# Mutations in a minibinder against a TnsA endonuclease N-terminal domain protein

The target was a TnsA endonuclease N-terminal domain-containing protein from Arcobacteraceae.

Target sequence: MYDDAITFGQRQIKKNYRSVTGHFPSVKNNKSIGFESLLEKTLFLSLEFDNSVETYQEQPRIMIIKNGKTQKYDVDCFVKRYKKSNLKDALIEVKYLSEFEKNKDIYEKKFNAAKIRSDEIGVDFKFLTELNFNDIYISNIDFLYRFILHLSEDKYDDIILDVLKDKKISALELANLIMKSQSEYQRVSNNIWKLVARNILKTDLENEKVTMKSIVEINNGSN

Starting binder: MFDEAFKEELFEDIKKQIKKLAEEYKRTGDEEILRRVNVILGVAEAYFKKFFEKAKDELYKLL

Predicted complex (target, then binder):
Amino acid sequence: MYDDAITFGQRQIKKNYRSVTGHFPSVKNNKSIGFESLLEKTLFLSLEFDNSVETYQEQPRIMIIKNGKTQKYDVDCFVKRYKKSNLKDALIEVKYLSEFEKNKDIYEKKFNAAKIRSDEIGVDFKFLTELNFNDIYISNIDFLYRFILHLSEDKYDDIILDVLKDKKISALELANLIMKSQSEYQRVSNNIWKLVARNILKTDLENEKVTMKSIVEINNGSN
Amino acid sequence: MFDEAFKEELFEDIKKQIKKLAEEYKRTGDEEILRRVNVILGVAEAYFKKFFEKAKDELYKLL
Repeated sequence: MYDDAITFGQRQIKKNYRSVTGHFPSVKNNKSIGFESLLEKTLFLSLEFDNSVETYQEQPRIMIIKNGKTQKYDVDCFVKRYKKSNLKDALIEVKYLSEFEKNKDIYEKKFNAAKIRSDEIGVDFKFLTELNFNDIYISNIDFLYRFILHLSEDKYDDIILDVLKDKKISALELANLIMKSQSEYQRVSNNIWKLVARNILKTDLENEKVTMKSIVEINNGSN
Repeated sequence: MFDEAFKEELFEDIKKQIKKLAEEYKRTGDEEILRRVNVILGVAEAYFKKFFEKAKDELYKLL
């Protein structure tokens, strides 16, 4: 990738003392991706909901120059963007602010070298902490991600879109307009959240927790 | 919206998807189908752990 400037070592035995904390099921990559921290999981989840992101891959390796010596650096994530987004691909490092502050001089030197190398490659280098993630937004997209693979053949898709034509109403009011009996409530509700998770419907994800009281509407464009 | 009834309905949908994909894989041998099944199993384990643990032997037998 990038004429071998960015490499991925899937067969390499990692020599670190931390185990992988878990695996994140990536829809965009059609595979599970290992994470070592909850902040990495938060990053991956946010990338699934970022419409500029085509794919991403954990643990990209670059060669940096630090103290006059070439060193390997395994970054947390490489992000490939859609060409139409007009955004560069990116190397992203995440770290809790307290960990960064504890070893600030070491990390600043490494990130500066990574920034220089990333510019030579033609990609962005980004360093993020927990302060770069809106807690409300992350909680909402975590809730929504469970619906992302709900069956697409659910009969409610077309009914929901027809009812919402030129309207903004609560998810509860929408469900009440569609269901024939209370026995349909869970199916209709799950299908509403499927459509929100797939960016076909939109709702406020940033300022309040999504509930059945959330106002939903058809997403008529890019967010 | 987080109650067990919502989770149970979604998990039944996951089981149905895995059964459908397993049948298609047996007909076609398409490895992309297995990768998709692995993602769906990952969602089941991450977000539906209680139901997944009870059903995982059944689900893996389909593959």

All structures and effects described here were computed, not measured, and real binding may differ.

## L10K and D13K

With L10K and D13K, predicted binding decreased relative to the starting binder, which served as the template. Both mutations put positive charge on the binder's first helix, replacing a hydrophobic and an acidic side chain. Neither design could be placed reliably on the target, so no contact explained the loss.

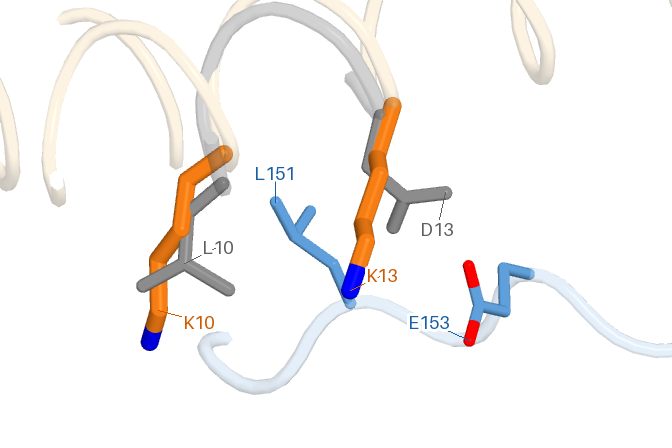
Binder mutations L10K and D13K near target L151 and E153, with the old binder overlaid on the new pose, old side chains in gray, new ones in orange and target residues in blue. Here and below, any dashes link polar atoms that lie close in one sampled model; the discussion ignores those that don't recur across predictions.

## E32F and F48S

The E32F, F48S mutant showed a loss in predicted affinity. It added an aromatic ring to the binder's second helix and removed one from the following loop. The binding mode remained uncertain, and both mutations were dropped.

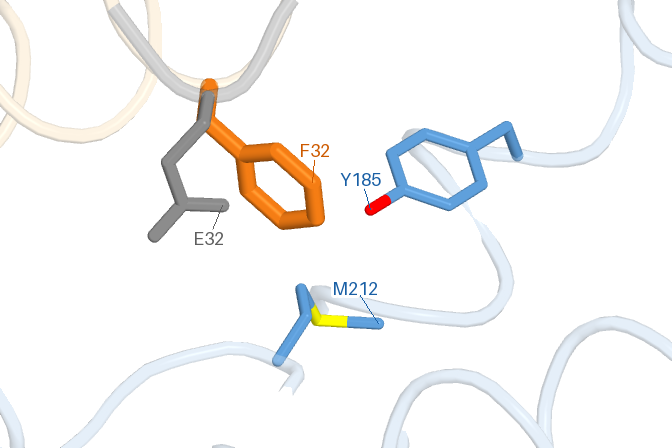
Binder mutation E32F near target Y185 and M212, with the old binder overlaid.

## A5S, F6Y and K7L

Together, A5S, F6Y and K7L were detrimental to modelled binding. They added hydroxyl groups to the binder's N-terminal loop and removed a charge from its first helix. Without a trustworthy pose, the loss could not be traced, and the template was kept.

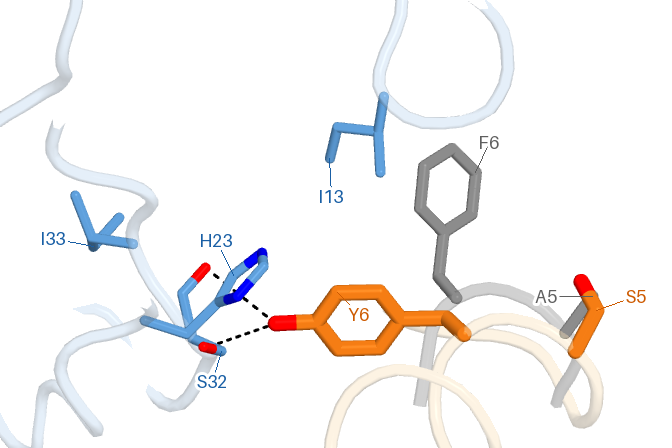
Binder mutations A5S and F6Y near target I13, H23, S32 and I33, with the old binder overlaid.

## E4Y

E4Y moved predicted binding in no clear direction. The new tyrosine, in the binder's N-terminal loop, lay against target F143, W193, T211 and M212 and hydrogen-bonded to the backbone of target V210. This largely hydrophobic patch was a plausible home for a ring, but the contacts brought no evident advantage, and the template stayed as it was.

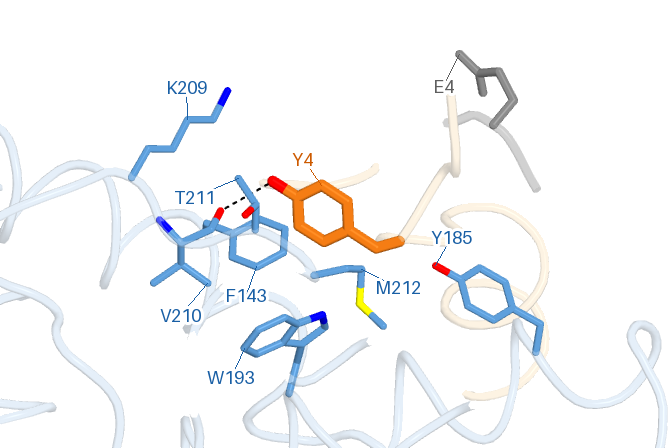
Binder mutation E4Y near target F143, W193, V210 and M212, with the old binder overlaid.

## M1A, L10Y and E32D

With M1A, L10Y and E32D on the binder, computed affinity fell below the template's. The mutant shortened the side chains at the N-terminus and in the second helix and added a ring to the first helix. Its placement was too uncertain to suggest a cause, and it was set aside.

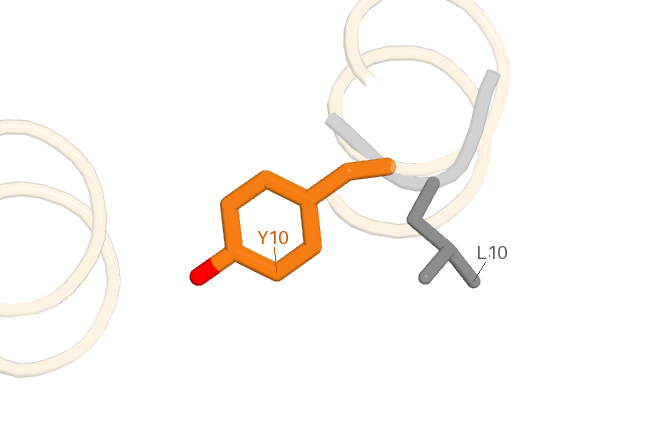
Binder mutation L10Y, with the old binder overlaid and no target residue near enough to draw.

## Q17N

Once the binder acquired Q17N, the complex was expected to be about as stable as before. This first-helix mutation kept the amide and shortened its reach by one carbon. Neither design had a dependable pose, and glutamine was retained.

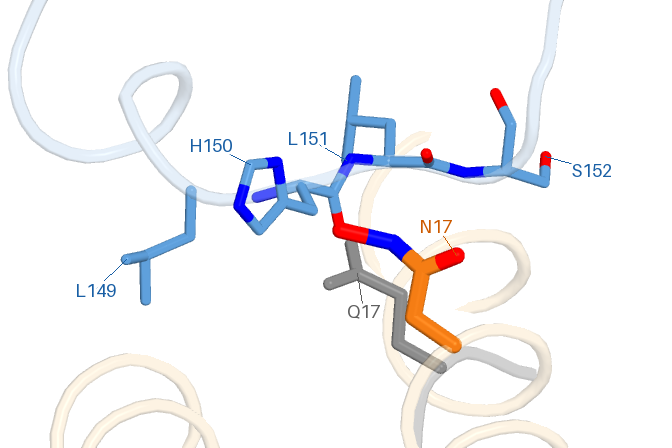
Binder mutation Q17N near target L149, H150, L151 and S152.

## A5L and K16F

With A5L and K16F, binding was expected to decrease relative to the template. Both added hydrophobic bulk, in the binder's N-terminal loop and first helix respectively. No convincing interface emerged to explain the result, and neither was kept.

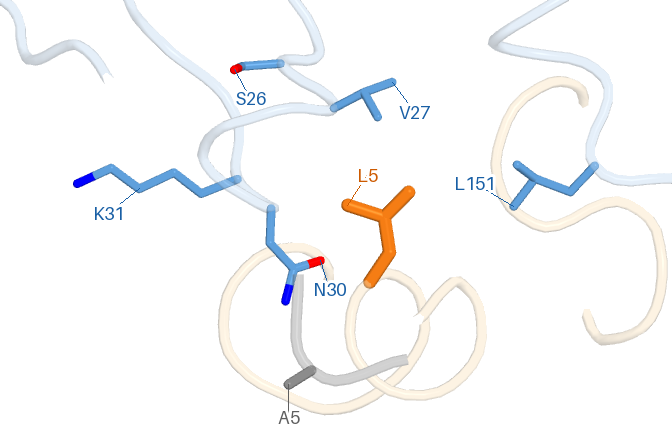
Binder mutation A5L near target S26, V27, N30, K31 and L151, with the old binder overlaid.

## D13W

The D13W mutant showed a loss in computed affinity. A large aromatic replaced a small acid on the binder's first helix. D13K had also been part of a losing mutant, which hinted that aspartate suited this position, although the poses were too uncertain to show why. D13 stayed.

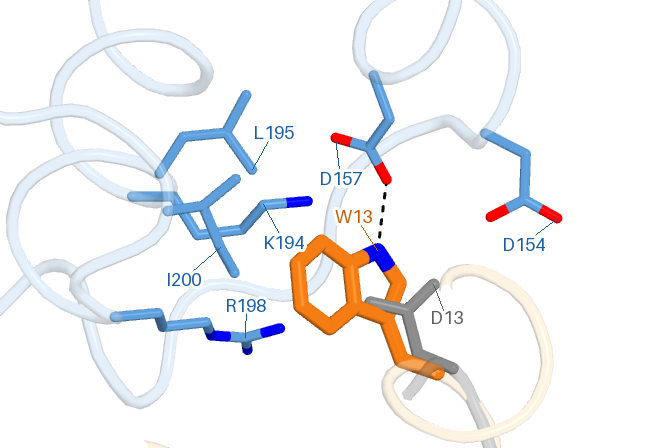
Binder mutation D13W near target D154, D157, K194 and R198, with the old binder overlaid.

## R35K

For predicted binding, R35K was beneficial. The mutation kept a positive charge on the binder's second helix while exchanging a broad guanidinium group for a smaller amine. The template had lacked a reliable pose, and in the mutant K35 only grazed target N30, so its own contacts did little to explain the gain. This mutant became the template.

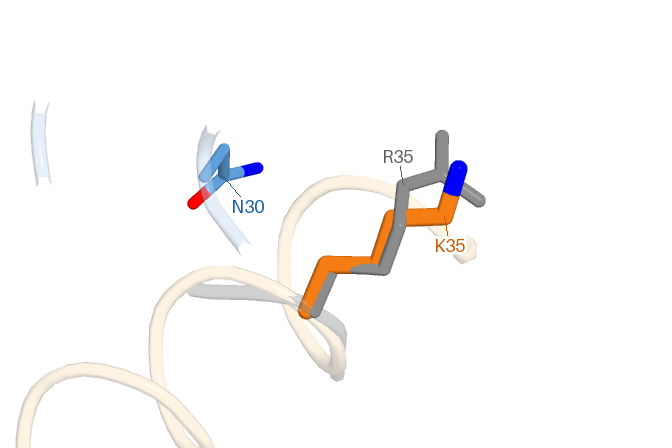
Binder mutation R35K near target N30.

## F2Y

F2Y moved predicted binding upward. In the binder's N-terminal loop, F2 had rested against target F143 and W193. Y2 kept target F143 but exchanged W193 for R146 and F147, and binder L10 also came to rest against target R146. Tyrosine's polar tip may have suited a surface that mixed aromatic and charged groups. F2Y joined R35K in the template.

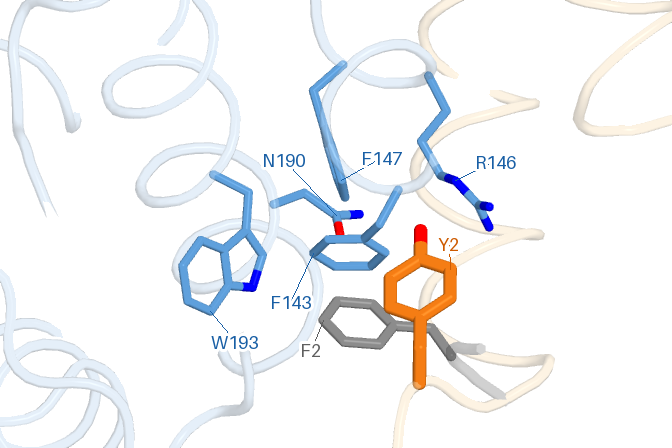
Binder mutation F2Y near target F143, R146, F147, N190 and W193.

## E4Y and K7E

With E4Y and K7E on the binder, modelled affinity rose above the template's. K7, in the first helix, had held its positive charge close to target R146, whereas E7 formed a salt bridge with it. Loop residue E4 had made no lasting contact, while Y4 nestled against target F143, W193, V210, T211 and M212. It also hydrogen-bonded to the backbone of target V210 and, through its own backbone, to target S189. Binder A5 and E9 lost contact with target Q186.

Turning repulsion into attraction was a likely reason for the gain. E4Y alone had been neutral, but on a different template, so its share here remained unknown. Both mutations were carried forward.

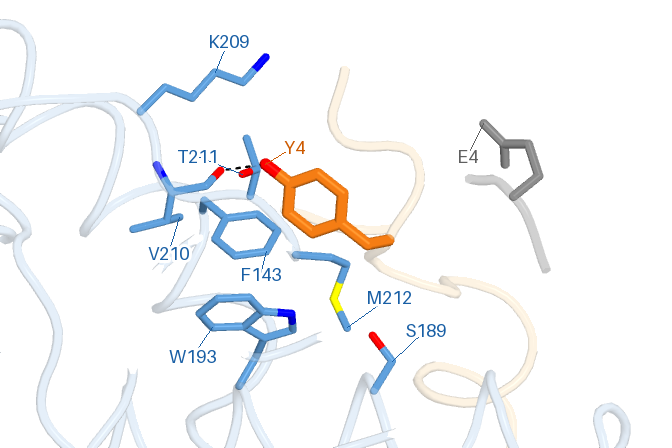
Binder mutation E4Y near target F143, S189, W193, V210 and M212, with the old binder overlaid.

## Q17N on the updated template

When this template acquired Q17N, the complex was predicted to be about as stable as before. Like glutamine, asparagine hydrogen-bonded to the backbone of target L149 and lay against target L151, suggesting that either amide could do the job. Elsewhere, binder Y2 traded target F143 for L172 and M212, and the backbone of binder Y4 gained a hydrogen bond to target W193. The template kept Q17.

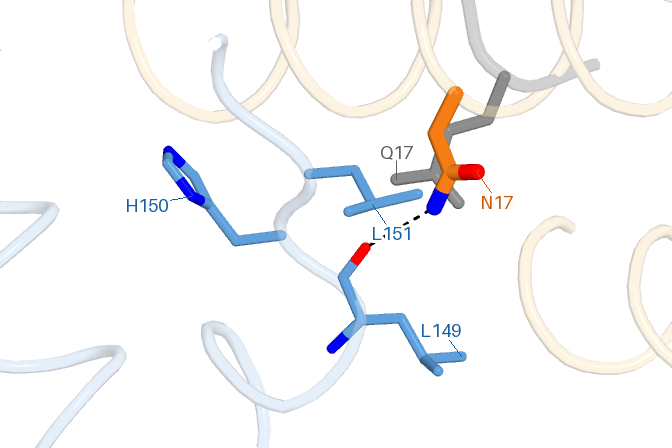
Binder mutation Q17N near target L149, H150 and L151.

## A5G, L41V and Y60E

With A5G, L41V and Y60E, predicted binding fell far below the template's. Binder loop residue A5 had touched target F143, but glycine made no steady contact, and the backbone of binder F6 lost its hydrogen bond to target N190. Binder positions 41 and 60, in the second and third helices, had no consistent target contact before or after.

Glycine may have loosened the loop, or the other mutations may have weakened the binder's own fold. Their effects could not be separated, and all three were discarded.

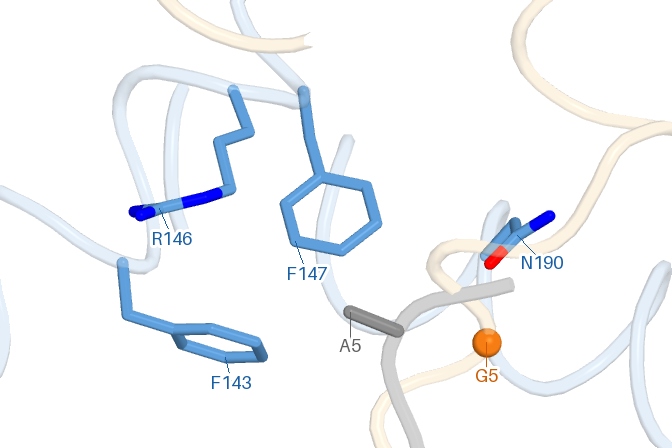
Binder mutation A5G near target F143, R146, F147 and N190.

## K20R, I40L and V43L

The K20R, I40L, V43L mutant showed a gain in predicted affinity. On the binder's second helix, V43 had contacted target P25 and L149, and the longer leucine also reached target Y145 and I148. Binder L40 sat against target L149, as isoleucine had. On the first helix, R20 just brushed target L151, where lysine had made no steady contact.

Binder R36 gained a hydrogen bond to target N30 and contact with target L149. Binder E9 exchanged a salt bridge with target R187 for a hydrogen bond to target N190, and binder V39 lost touch with target V27. Fuller hydrophobic packing by L43 plausibly helped, although no mutant isolated it. All three mutations entered the template.

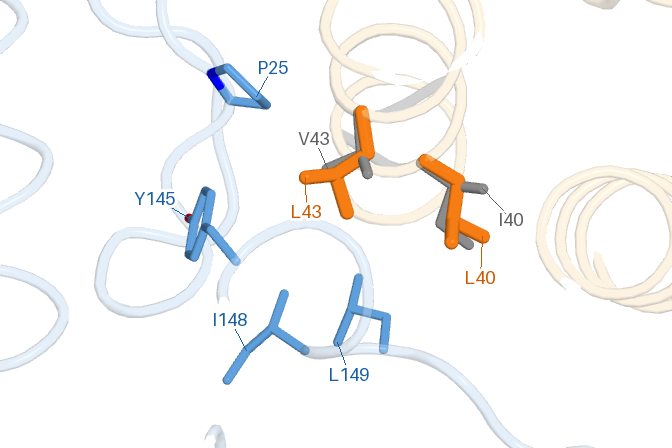
Binder mutations V43L and I40L near target P25, Y145, I148 and L149.

## A5T, R36H and L40Y

For modelled binding, A5T, R36H and L40Y together were strongly detrimental. In the binder's loop, T5 only skimmed target Q186, while this template's A5 had no steady partner. On the second helix, H36 kept the hydrogen bond to target N30 and lay against it, but lacked arginine's contact with target L149. Binder Y40 still touched that leucine.

Binder Q17 lost its hydrogen bond to the backbone of target L149, and binder V39 lost contact with target P25. A bulkier residue at 40 and a shorter one at 36 may have disturbed the fit around target L149. None of the mutations was kept.

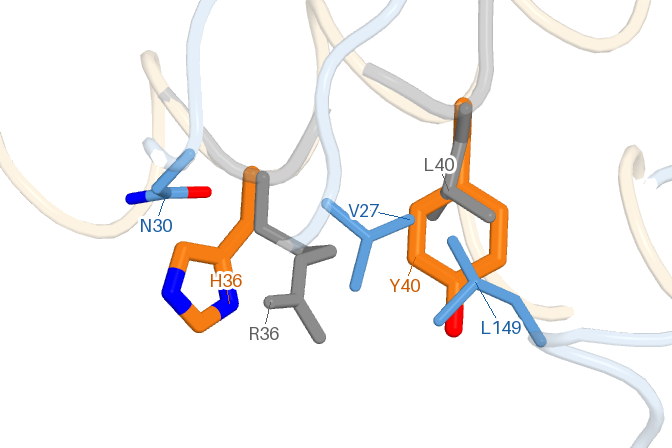
Binder mutations R36H and L40Y near target V27, N30 and L149.

## F2Y, E4Y, K7E, K20R, R35K, I40L and V43L combined

The best design carried these seven mutations. It was predicted to bind far better than the starting binder, with a confidently modelled interface.

Final binder: MYDYAFEEELFEDIKKQIKRLAEEYKRTGDEEILKRVNVLLGLAEAYFKKFFEKAKDELYKLL

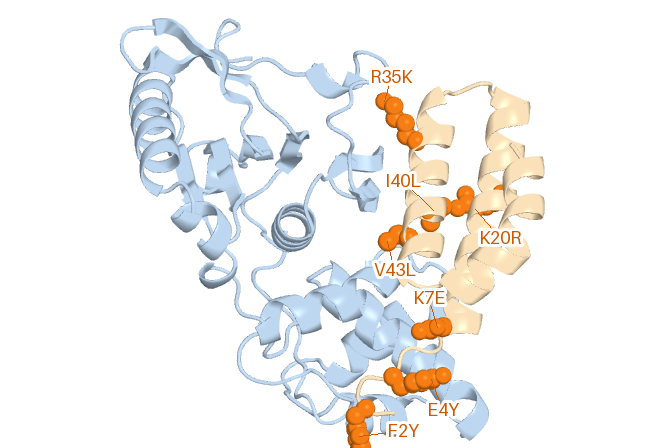
The whole final complex, with the target in pale blue, the binder in pale orange and side chains that differ from the start as orange spheres.

## What the target wanted from a binder

The predictions favored aliphatic side chains on the binder's second helix: V39 against target P25, N30 and K31, L40 against target L149, and L43 against target P25, Y145, I148 and L149. On either side, binder R36 hydrogen-bonded to target N30 and binder Y47 to target D142, while binder F48 leaned on target R146.

On the first helix, they favored an acid at position 7 opposite target R146, and leucine at 10 against target F147, H150 and N190. Polar residues supplied hydrogen bonds: binder E9 to target N190, binder D13 to target H150 and the backbone of L151 and S152, and an amide at binder position 17 to the backbone of target L149.

In the N-terminal loop, large hydrophobic or aromatic side chains made the contacts, with binder M1 and F6 on target Y185 and binder Y2 on target M212. Binder Y4 was not among the final interface residues, so its role was less certain. Lysine was preferred to arginine at binder position 35 for reasons the contacts left unclear.

The predictions argued against tryptophan at binder position 13. More tentatively, since these changes came in combinations, they disfavored positive charge facing target R146, glycine at binder position 5, shrinking binder residues 41 and 60, and histidine at 36 with tyrosine at 40 beside target L149.